Side-chain replacements in a nanobody against a TetR family regulator

The target was a TetR family transcriptional regulator from Micrococcales.

Target sequence: MTESPLPETETTGERRQSKEERRAAYLGAAARLFASHGYRGVSIEDLGAACGVSGPAVYRHFANKQAVLADLLLGVSRSLLDGGTLVASDGPAPDVVLQRLVAFQADFALSNADVIRVQDRDLGNLDDSSAGEVRRLQRDYIAVWTAQLQRLHPEESSDGARQRAQAVFGLLNSTPHSNTKEDAATQRSRLVAMAWAALSAPVR

Starting nanobody, numbered sequentially along the chain: QLQLVESGGGLVQAGGSMRLSCAASRNIEYYEMGWHRQAPGKQRELVAKILGDVTNYADSVKGRFTISRDNTKNTVYLQMNSLKVEDTAVYYCAAKFPAFPIEYWGQGTQVTVSS

Here is the predicted structure of the unmutated complex.
Amino acid sequence: MTESPLPETETTGERRQSKEERRAAYLGAAARLFASHGYRGVSIEDLGAACGVSGPAVYRHFANKQAVLADLLLGVSRSLLDGGTLVASDGPAPDVVLQRLVAFQADFALSNADVIRVQDRDLGNLDDSSAGEVRRLQRDYIAVWTAQLQRLHPEESSDGARQRAQAVFGLLNSTPHSNTKEDAATQRSRLVAMAWAALSAPVR
Amino acid sequence: QLQLVESGGGLVQAGGSMRLSCAASRNIEYYEMGWHRQAPGKQRELVAKILGDVTNYADSVKGRFTISRDNTKNTVYLQMNSLKVEDTAVYYCAAKFPAFPIEYWGQGTQVTVSS
């Protein structure tokens, strides 16, 4: 429901919709289908059908299903690293930076629960090169948080800070499992408050 | 899932003004938000986009249309002034997290400019 049908003009011949817009539509459908049915339960033909096109149309953009998963997971990992790095770049007090990072991650997780589910479940379906790059990007993103945590808690070891950040990501990335009737603002506020409590908890 | 719902379309006389709204189901602060339009028999085209405070406009609407957003209401606006008959189209709201491969779209709202 989050994605509109492809514009009618794309199905009647060469219209002006870019190749990039077409790829984005396929990746949106893939995230939804992989999250719902699992990576192994989705074919390229299923992806085509979800977008109103044939399997050959999808193959013009992606060599295979693994390539679709790779573009999706690399894209999300790069986006989070770039955005998190920007959020942290001005060097205000660490509590302010961490609160911004929480809001940033919460807003991503609330809007993209399907992608988080795919990331959690299907990273192992990537080839070694792509999986290695995703893991590197994830480590670099965690490092943005741990740098701020060490400023906030100078007595905490780097390993302790990393473990704290990973736990908070688990909390923030719980959105695939959420089944709440709360309005969106209340859900967000609760998630942000809990994440901040975990980040600010005293070092033992 | 991010959902987008457009409103504010309708019939307006040439030279008039109209404001479109796009309500998002989630916080959009970090999203690139955009308005696109599709006139009958024509390709869908970008009208305006906004990321942070940075805006971009199609040449055909520069100086007449203004995109803005209110993150506290999760809403993006398109203020359309000095409307022309050629602005008649279905207007769509779109959202994309930067560098992220997925785009979210609304269902569209019709704008009809009569002479």

All structures and binding changes described here were predicted by computation, not observed in an experiment.

Step 1. Ala99Glu, in the nanobody's CDR3, was predicted to be neutral. Neither the starting design nor the variant could be placed reliably on the target, so contacts could not explain why a longer, negatively charged side chain made so little difference. The starting design remained the current lead.

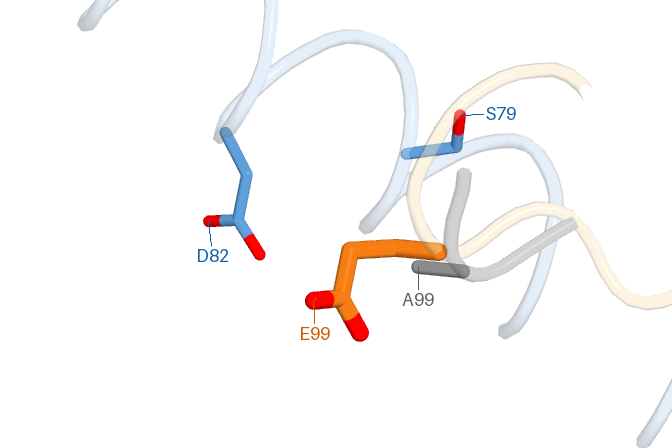
Ala99Glu near target Ser79 and Asp82, with the old side chain in gray, the new one in orange and target residues in blue. Each close-up shows one of several predicted models, with close polar atoms joined by dashes; only those that persist from model to model count as bonds in the text.

Step 2. Tyr30Asp, in CDR1, underperformed the current lead in silico. An aromatic ring gave way to a small carboxylate, which offers little nonpolar surface and is costly to bury. That may have mattered, but the binding geometry was uncertain both before and after. Tyr30 was kept.

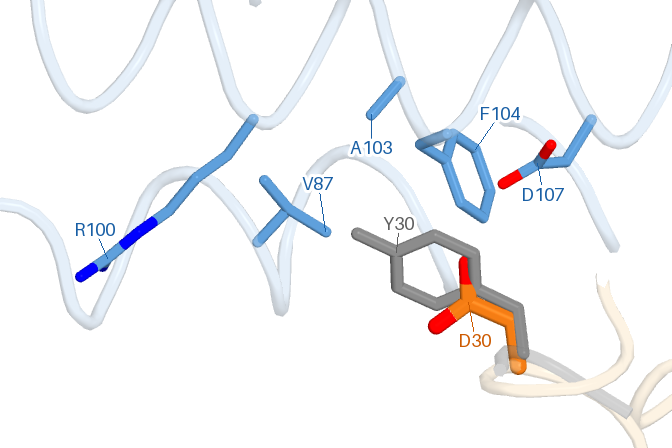
Tyr30Asp with target Val87, Arg100, Ala103, Phe104 and Asp107.

Step 3. With Phe97Val, in CDR3, predicted affinity fell. Valine preserved the hydrophobic character of the position, which suggested that the size or flat shape of phenylalanine also counted. Again there was no dependable model of the complex in which to check the idea, and the replacement was dropped.

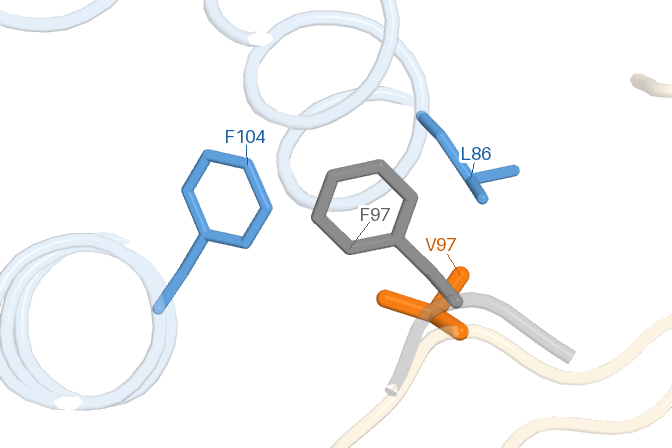
Phe97Val with target Leu86 and Phe104, the earlier binder superimposed on the variant's pose.

Step 4. Pro98Gln, in CDR3, was predicted to strengthen binding greatly. The nanobody now took up a well-defined position, with Gln98 resting against target Phe104. Proline restricts the backbone and lacks an amide hydrogen, so its removal may have let the loop adopt a shape that fitted the target's helices, although the glutamine side chain could also have contributed. This variant became the current lead.

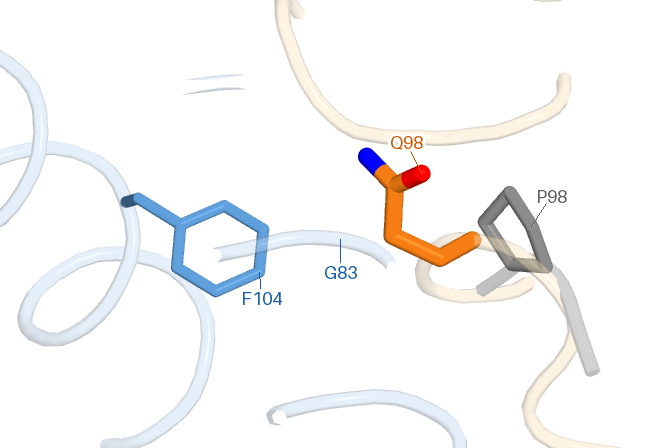
Pro98Gln with target Gly83 and Phe104.

Step 5. Tyr30Leu, in CDR1, was predicted to be strongly deleterious. In the current lead, Tyr30 lay on a nonpolar patch formed by target Val87, Ala103 and Phe104. With leucine, the nanobody's placement became uncertain again. Taken with the aspartate result, this implied that the patch favored a broad ring and that hydrophobicity alone was insufficient. The lead was unchanged.

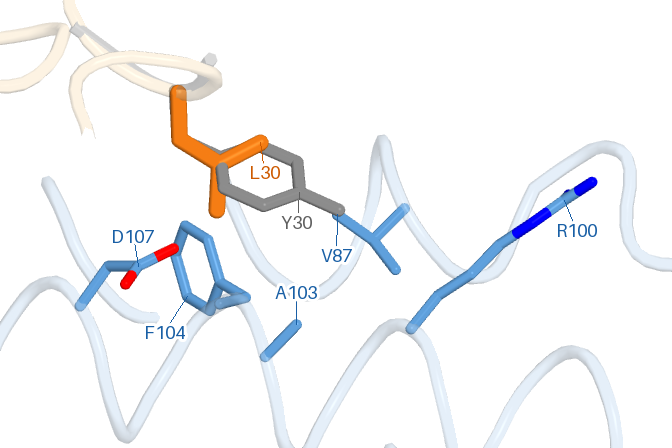
Tyr30Leu with target Val87, Arg100, Ala103, Phe104 and Asp107.

Step 6. Tyr30Phe, at the same CDR1 position, was superior by the score. Phenylalanine retained the contacts with target Val87, Ala103 and Phe104 and also touched target Arg100. Nearby, binder Glu29 gained a salt bridge to that arginine, while binder Tyr31 lost a hydrogen bond to the backbone of target Asp107. A ring without the polar hydroxyl probably sat more comfortably on this largely nonpolar surface. Phe30 was carried forward with Gln98.

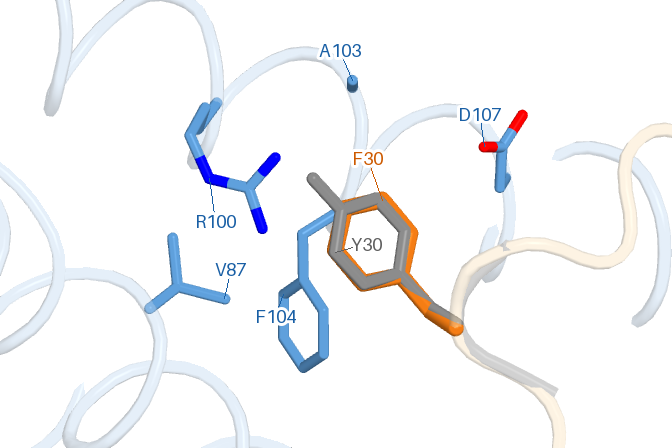
Tyr30Phe with target Val87, Arg100, Ala103, Phe104 and Asp107.

Step 7. Predicted affinity fell sharply with Asn27Ile, in CDR1. The asparagine had leaned on target Arg188, and isoleucine kept that contact while adding one with target Asp107. However, binder Glu29 lost its salt bridge to target Arg100 and ended up near the negatively charged Asp107. Trading attraction for repulsion was a plausible cause, as was placing a nonpolar side chain against charged residues. Asn27 stayed.

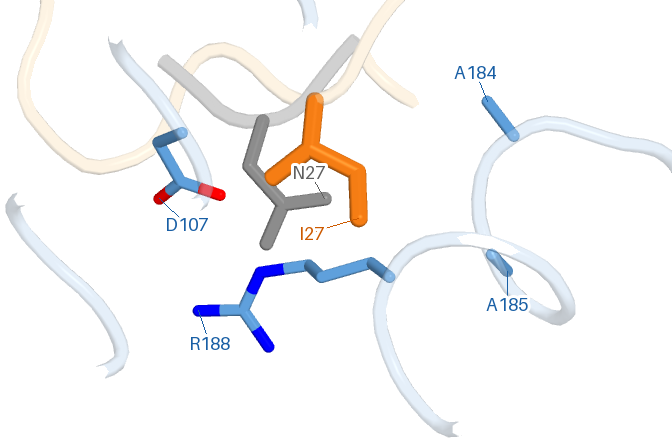
Asn27Ile with target Asp107, Ala184, Ala185 and Arg188.

Step 8. Phe97Asn, in CDR3, was predicted to weaken binding severely. The lead's Phe97 nestled against target Phe104, Asp107 and Phe108, whereas the asparagine variant yielded no trustworthy arrangement of the two proteins. A short polar amide presumably could not stand in for a ring among aromatic neighbors, in keeping with the earlier decline on shrinking this residue to valine. The replacement was discarded.

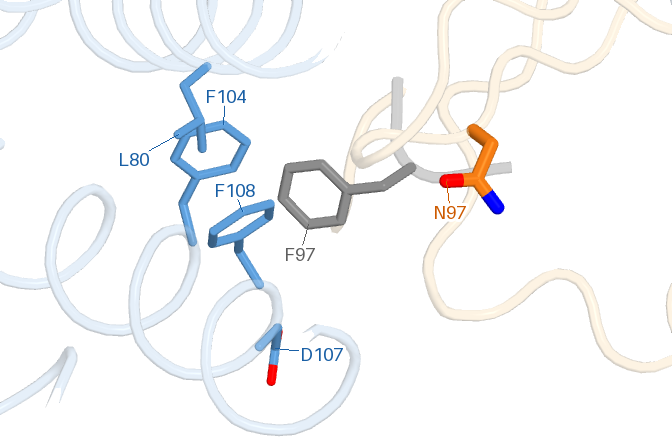
Phe97Asn with target Leu80, Phe104, Asp107 and Phe108.

Step 9. Pro101Tyr, in CDR3, was far inferior by the score. Tyrosine touched target Leu27 and Gly75, just as proline had, and the losses appeared elsewhere: binder Arg26 no longer hydrogen-bonded to target Gln187, and binder Ile102 parted from target Leu72. The extra bulk, or the loss of proline's rigidity, may have shifted how the nanobody sat. The current lead kept Pro101.

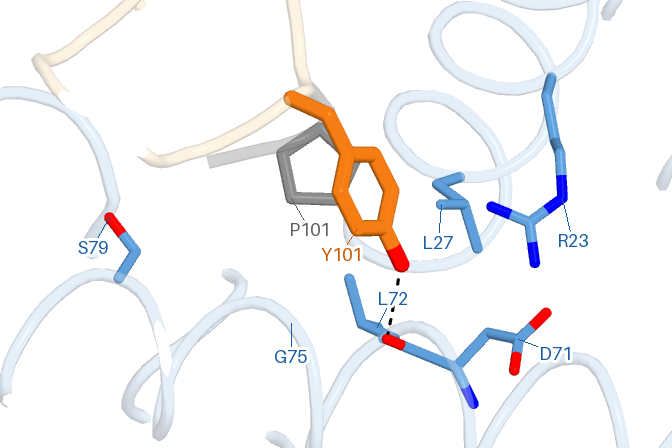
Pro101Tyr with target Arg23, Leu27, Asp71, Leu72, Gly75 and Ser79.

Step 10. Gln98Leu, in CDR3, underperformed in silico. Glutamine had contacted target Gly83 and Phe104, but leucine reached only Phe104, and a new contact between binder Phe30 and target Asp107 did not make up the difference. The longer, polar-tipped glutamine seemed to fit this spot better, so the position probably asked for more than the absence of proline. Gln98 was retained.

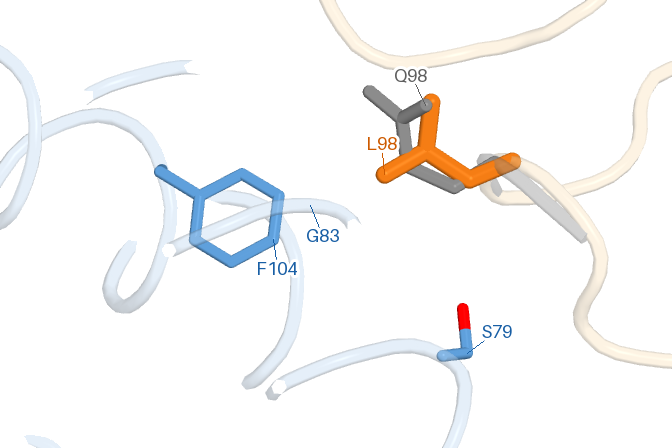
Gln98Leu with target Ser79, Gly83 and Phe104.

Step 11. Pro101Phe, in CDR3, was predicted to be highly deleterious. The ring kept proline's contacts with target Leu27 and Gly75 and reached target Leu72, which binder Ile102 then ceased to touch. Binder Gln98 came away from target Phe104, and the backbone hydrogen bond to target Ser79 moved from binder Phe100 to Ala99. Binder Asn27 and Phe30 gained contacts with target Asp107, to no net benefit. As with tyrosine, a large ring in place of proline appeared to disturb its neighbors, and the lead stood.

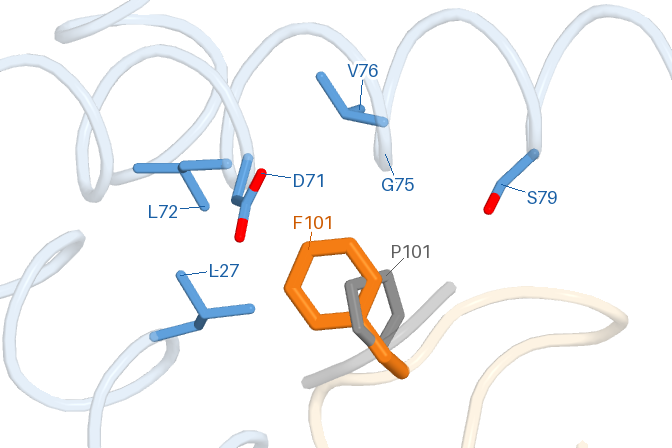
Pro101Phe with target Leu27, Asp71, Leu72, Gly75, Val76 and Ser79.

Step 12. With Phe100Met, in CDR3, predicted affinity rose. Phenylalanine had lain against target Gly75, Val76, Ser79, Phe108 and Val115. Methionine touched target Val76, Phe108 and Asn112 and preserved the backbone hydrogen bond to Ser79. Around it, binder Phe97 reached target Leu80, binder Pro101 reached target Val76, and the backbone of binder Ala99 also bonded to Ser79, although binder Ile102 lost target Leu27. In this version of the loop, a flexible side chain may have let neighboring residues settle closer. Met100 joined the current lead.

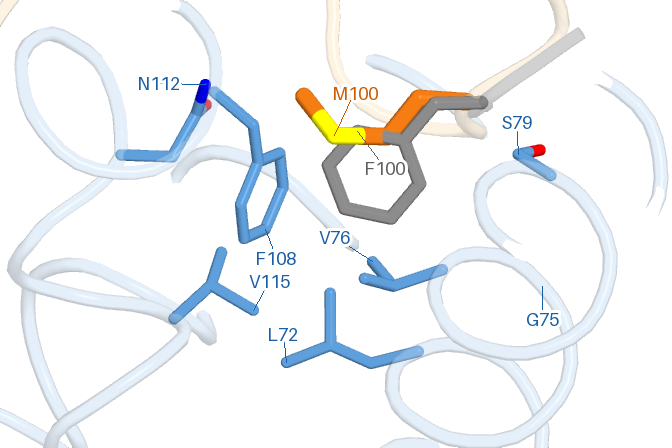
Phe100Met with target Gly75, Val76, Ser79, Phe108, Asn112 and Val115.

Step 13. Phe97Asp, in CDR3, underperformed by a wide margin in silico. Phe97 had been surrounded by target Leu80, Phe104, Asp107 and Phe108, and with aspartate the complex could no longer be modelled with confidence. A carboxylate in that location would face both a nonpolar environment and the like charge of target Asp107. Since valine and asparagine had also lost ground, the missing ring was the likeliest common cause. Phe97 remained.

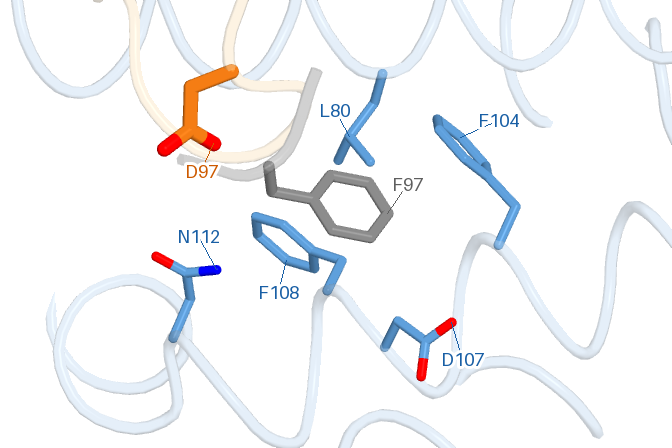
Phe97Asp with target Leu80, Phe104, Asp107, Phe108 and Asn112.

Step 14. Ile102Phe, in CDR3, was predicted to be beneficial. Isoleucine had touched target Gly28 and Leu72, and phenylalanine extended that coverage to target Leu27, Ala31 and Val115. Contacts also formed from binder Gln1 to target Asp114, binder Pro101 to target Leu72, and binder Tyr104 to target Asn112. In exchange, binder Phe97 lost target Leu80 and Pro101 lost target Leu27. The target's small glycine and alanine likely left a nonpolar hollow that the ring filled more completely. The variant became the current lead.

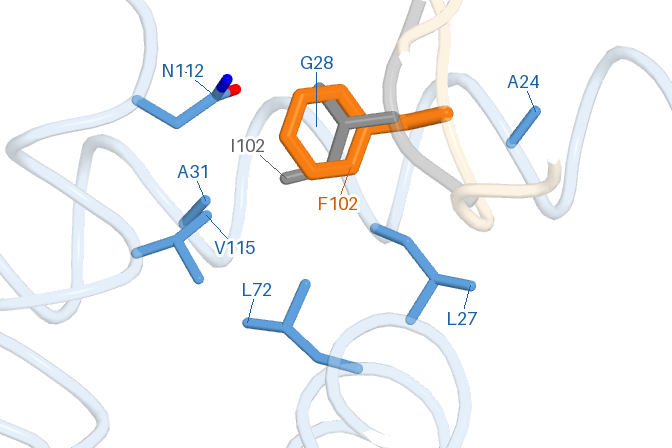
Ile102Phe with target Ala24, Leu27, Gly28, Ala31, Leu72 and Val115.

Step 15. Met100Phe, which restored the original CDR3 residue, left predicted affinity about the same. Methionine had been touching target Phe108 and Asn112, while phenylalanine met target Val76, Ser79, Leu80 and Phe108. The backbone hydrogen bond to Ser79 persisted, and binder Phe97 regained target Leu80. Methionine's earlier advantage thus seemed to depend on context, fading once binder position 102 held phenylalanine. Met100 was kept.

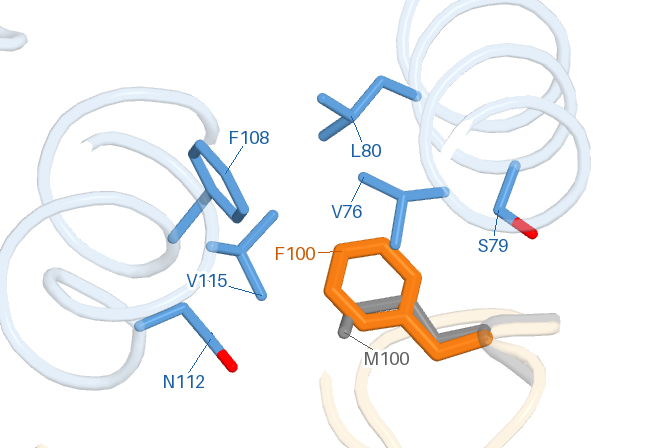
Met100Phe with target Val76, Ser79, Leu80, Phe108, Asn112 and Val115.

The best design overall was the lead from step 14, Tyr30Phe/Pro98Gln/Phe100Met/Ile102Phe, which far outperformed the starting nanobody in silico and had a confidently predicted interface.

Final sequence: QLQLVESGGGLVQAGGSMRLSCAASRNIEFYEMGWHRQAPGKQRELVAKILGDVTNYADSVKGRFTISRDNTKNTVYLQMNSLKVEDTAVYYCAAKFQAMPFEYWGQGTQVTVSS

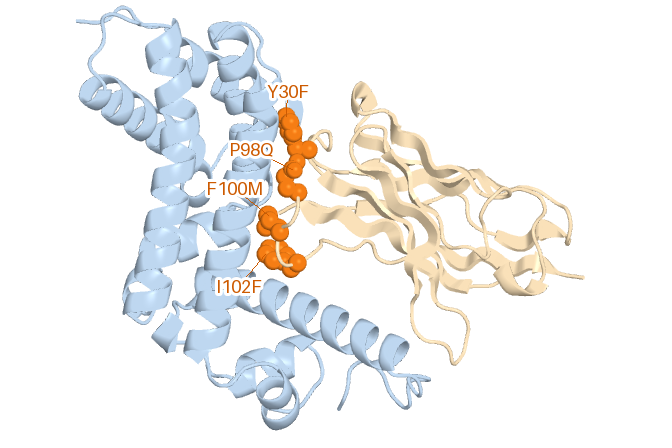
The final complex, with the target in pale blue, the nanobody in pale orange and the side chains of Tyr30Phe/Pro98Gln/Phe100Met/Ile102Phe as orange spheres.

On this mostly helical site, the predictions favored aromatic rings over the nonpolar patches. In the final model, binder Phe30 covered target Ala103, Phe104 and Asp107, binder Phe97 met target Phe104, Asp107 and Phe108, and binder Phe102 lay among target Leu27, Gly28, Ala31, Leu72 and Val115. Between its rings, CDR3 fared best with glutamine at 98 and a compact proline at 101. Position 100 accepted methionine or phenylalanine once Phe102 was present, and the binder backbone at 99 and 100 hydrogen-bonded to target Ser79.

Further hydrogen bonds completed the modelled interface: binder Gln1 to target Asp114, binder Arg26 to target Gln187, and binder Tyr31 and Tyr104 to target Ser111 and Asn112. These binder positions were never varied, so their preferences remained untested. The predictions argued against smaller, nonaromatic residues at binder positions 30 and 97, proline or leucine at 98, aromatic bulk at 101, and isoleucine at 27, where the polar asparagine did better. They favored side chains that fitted their own patch while leaving the neighboring residues well placed.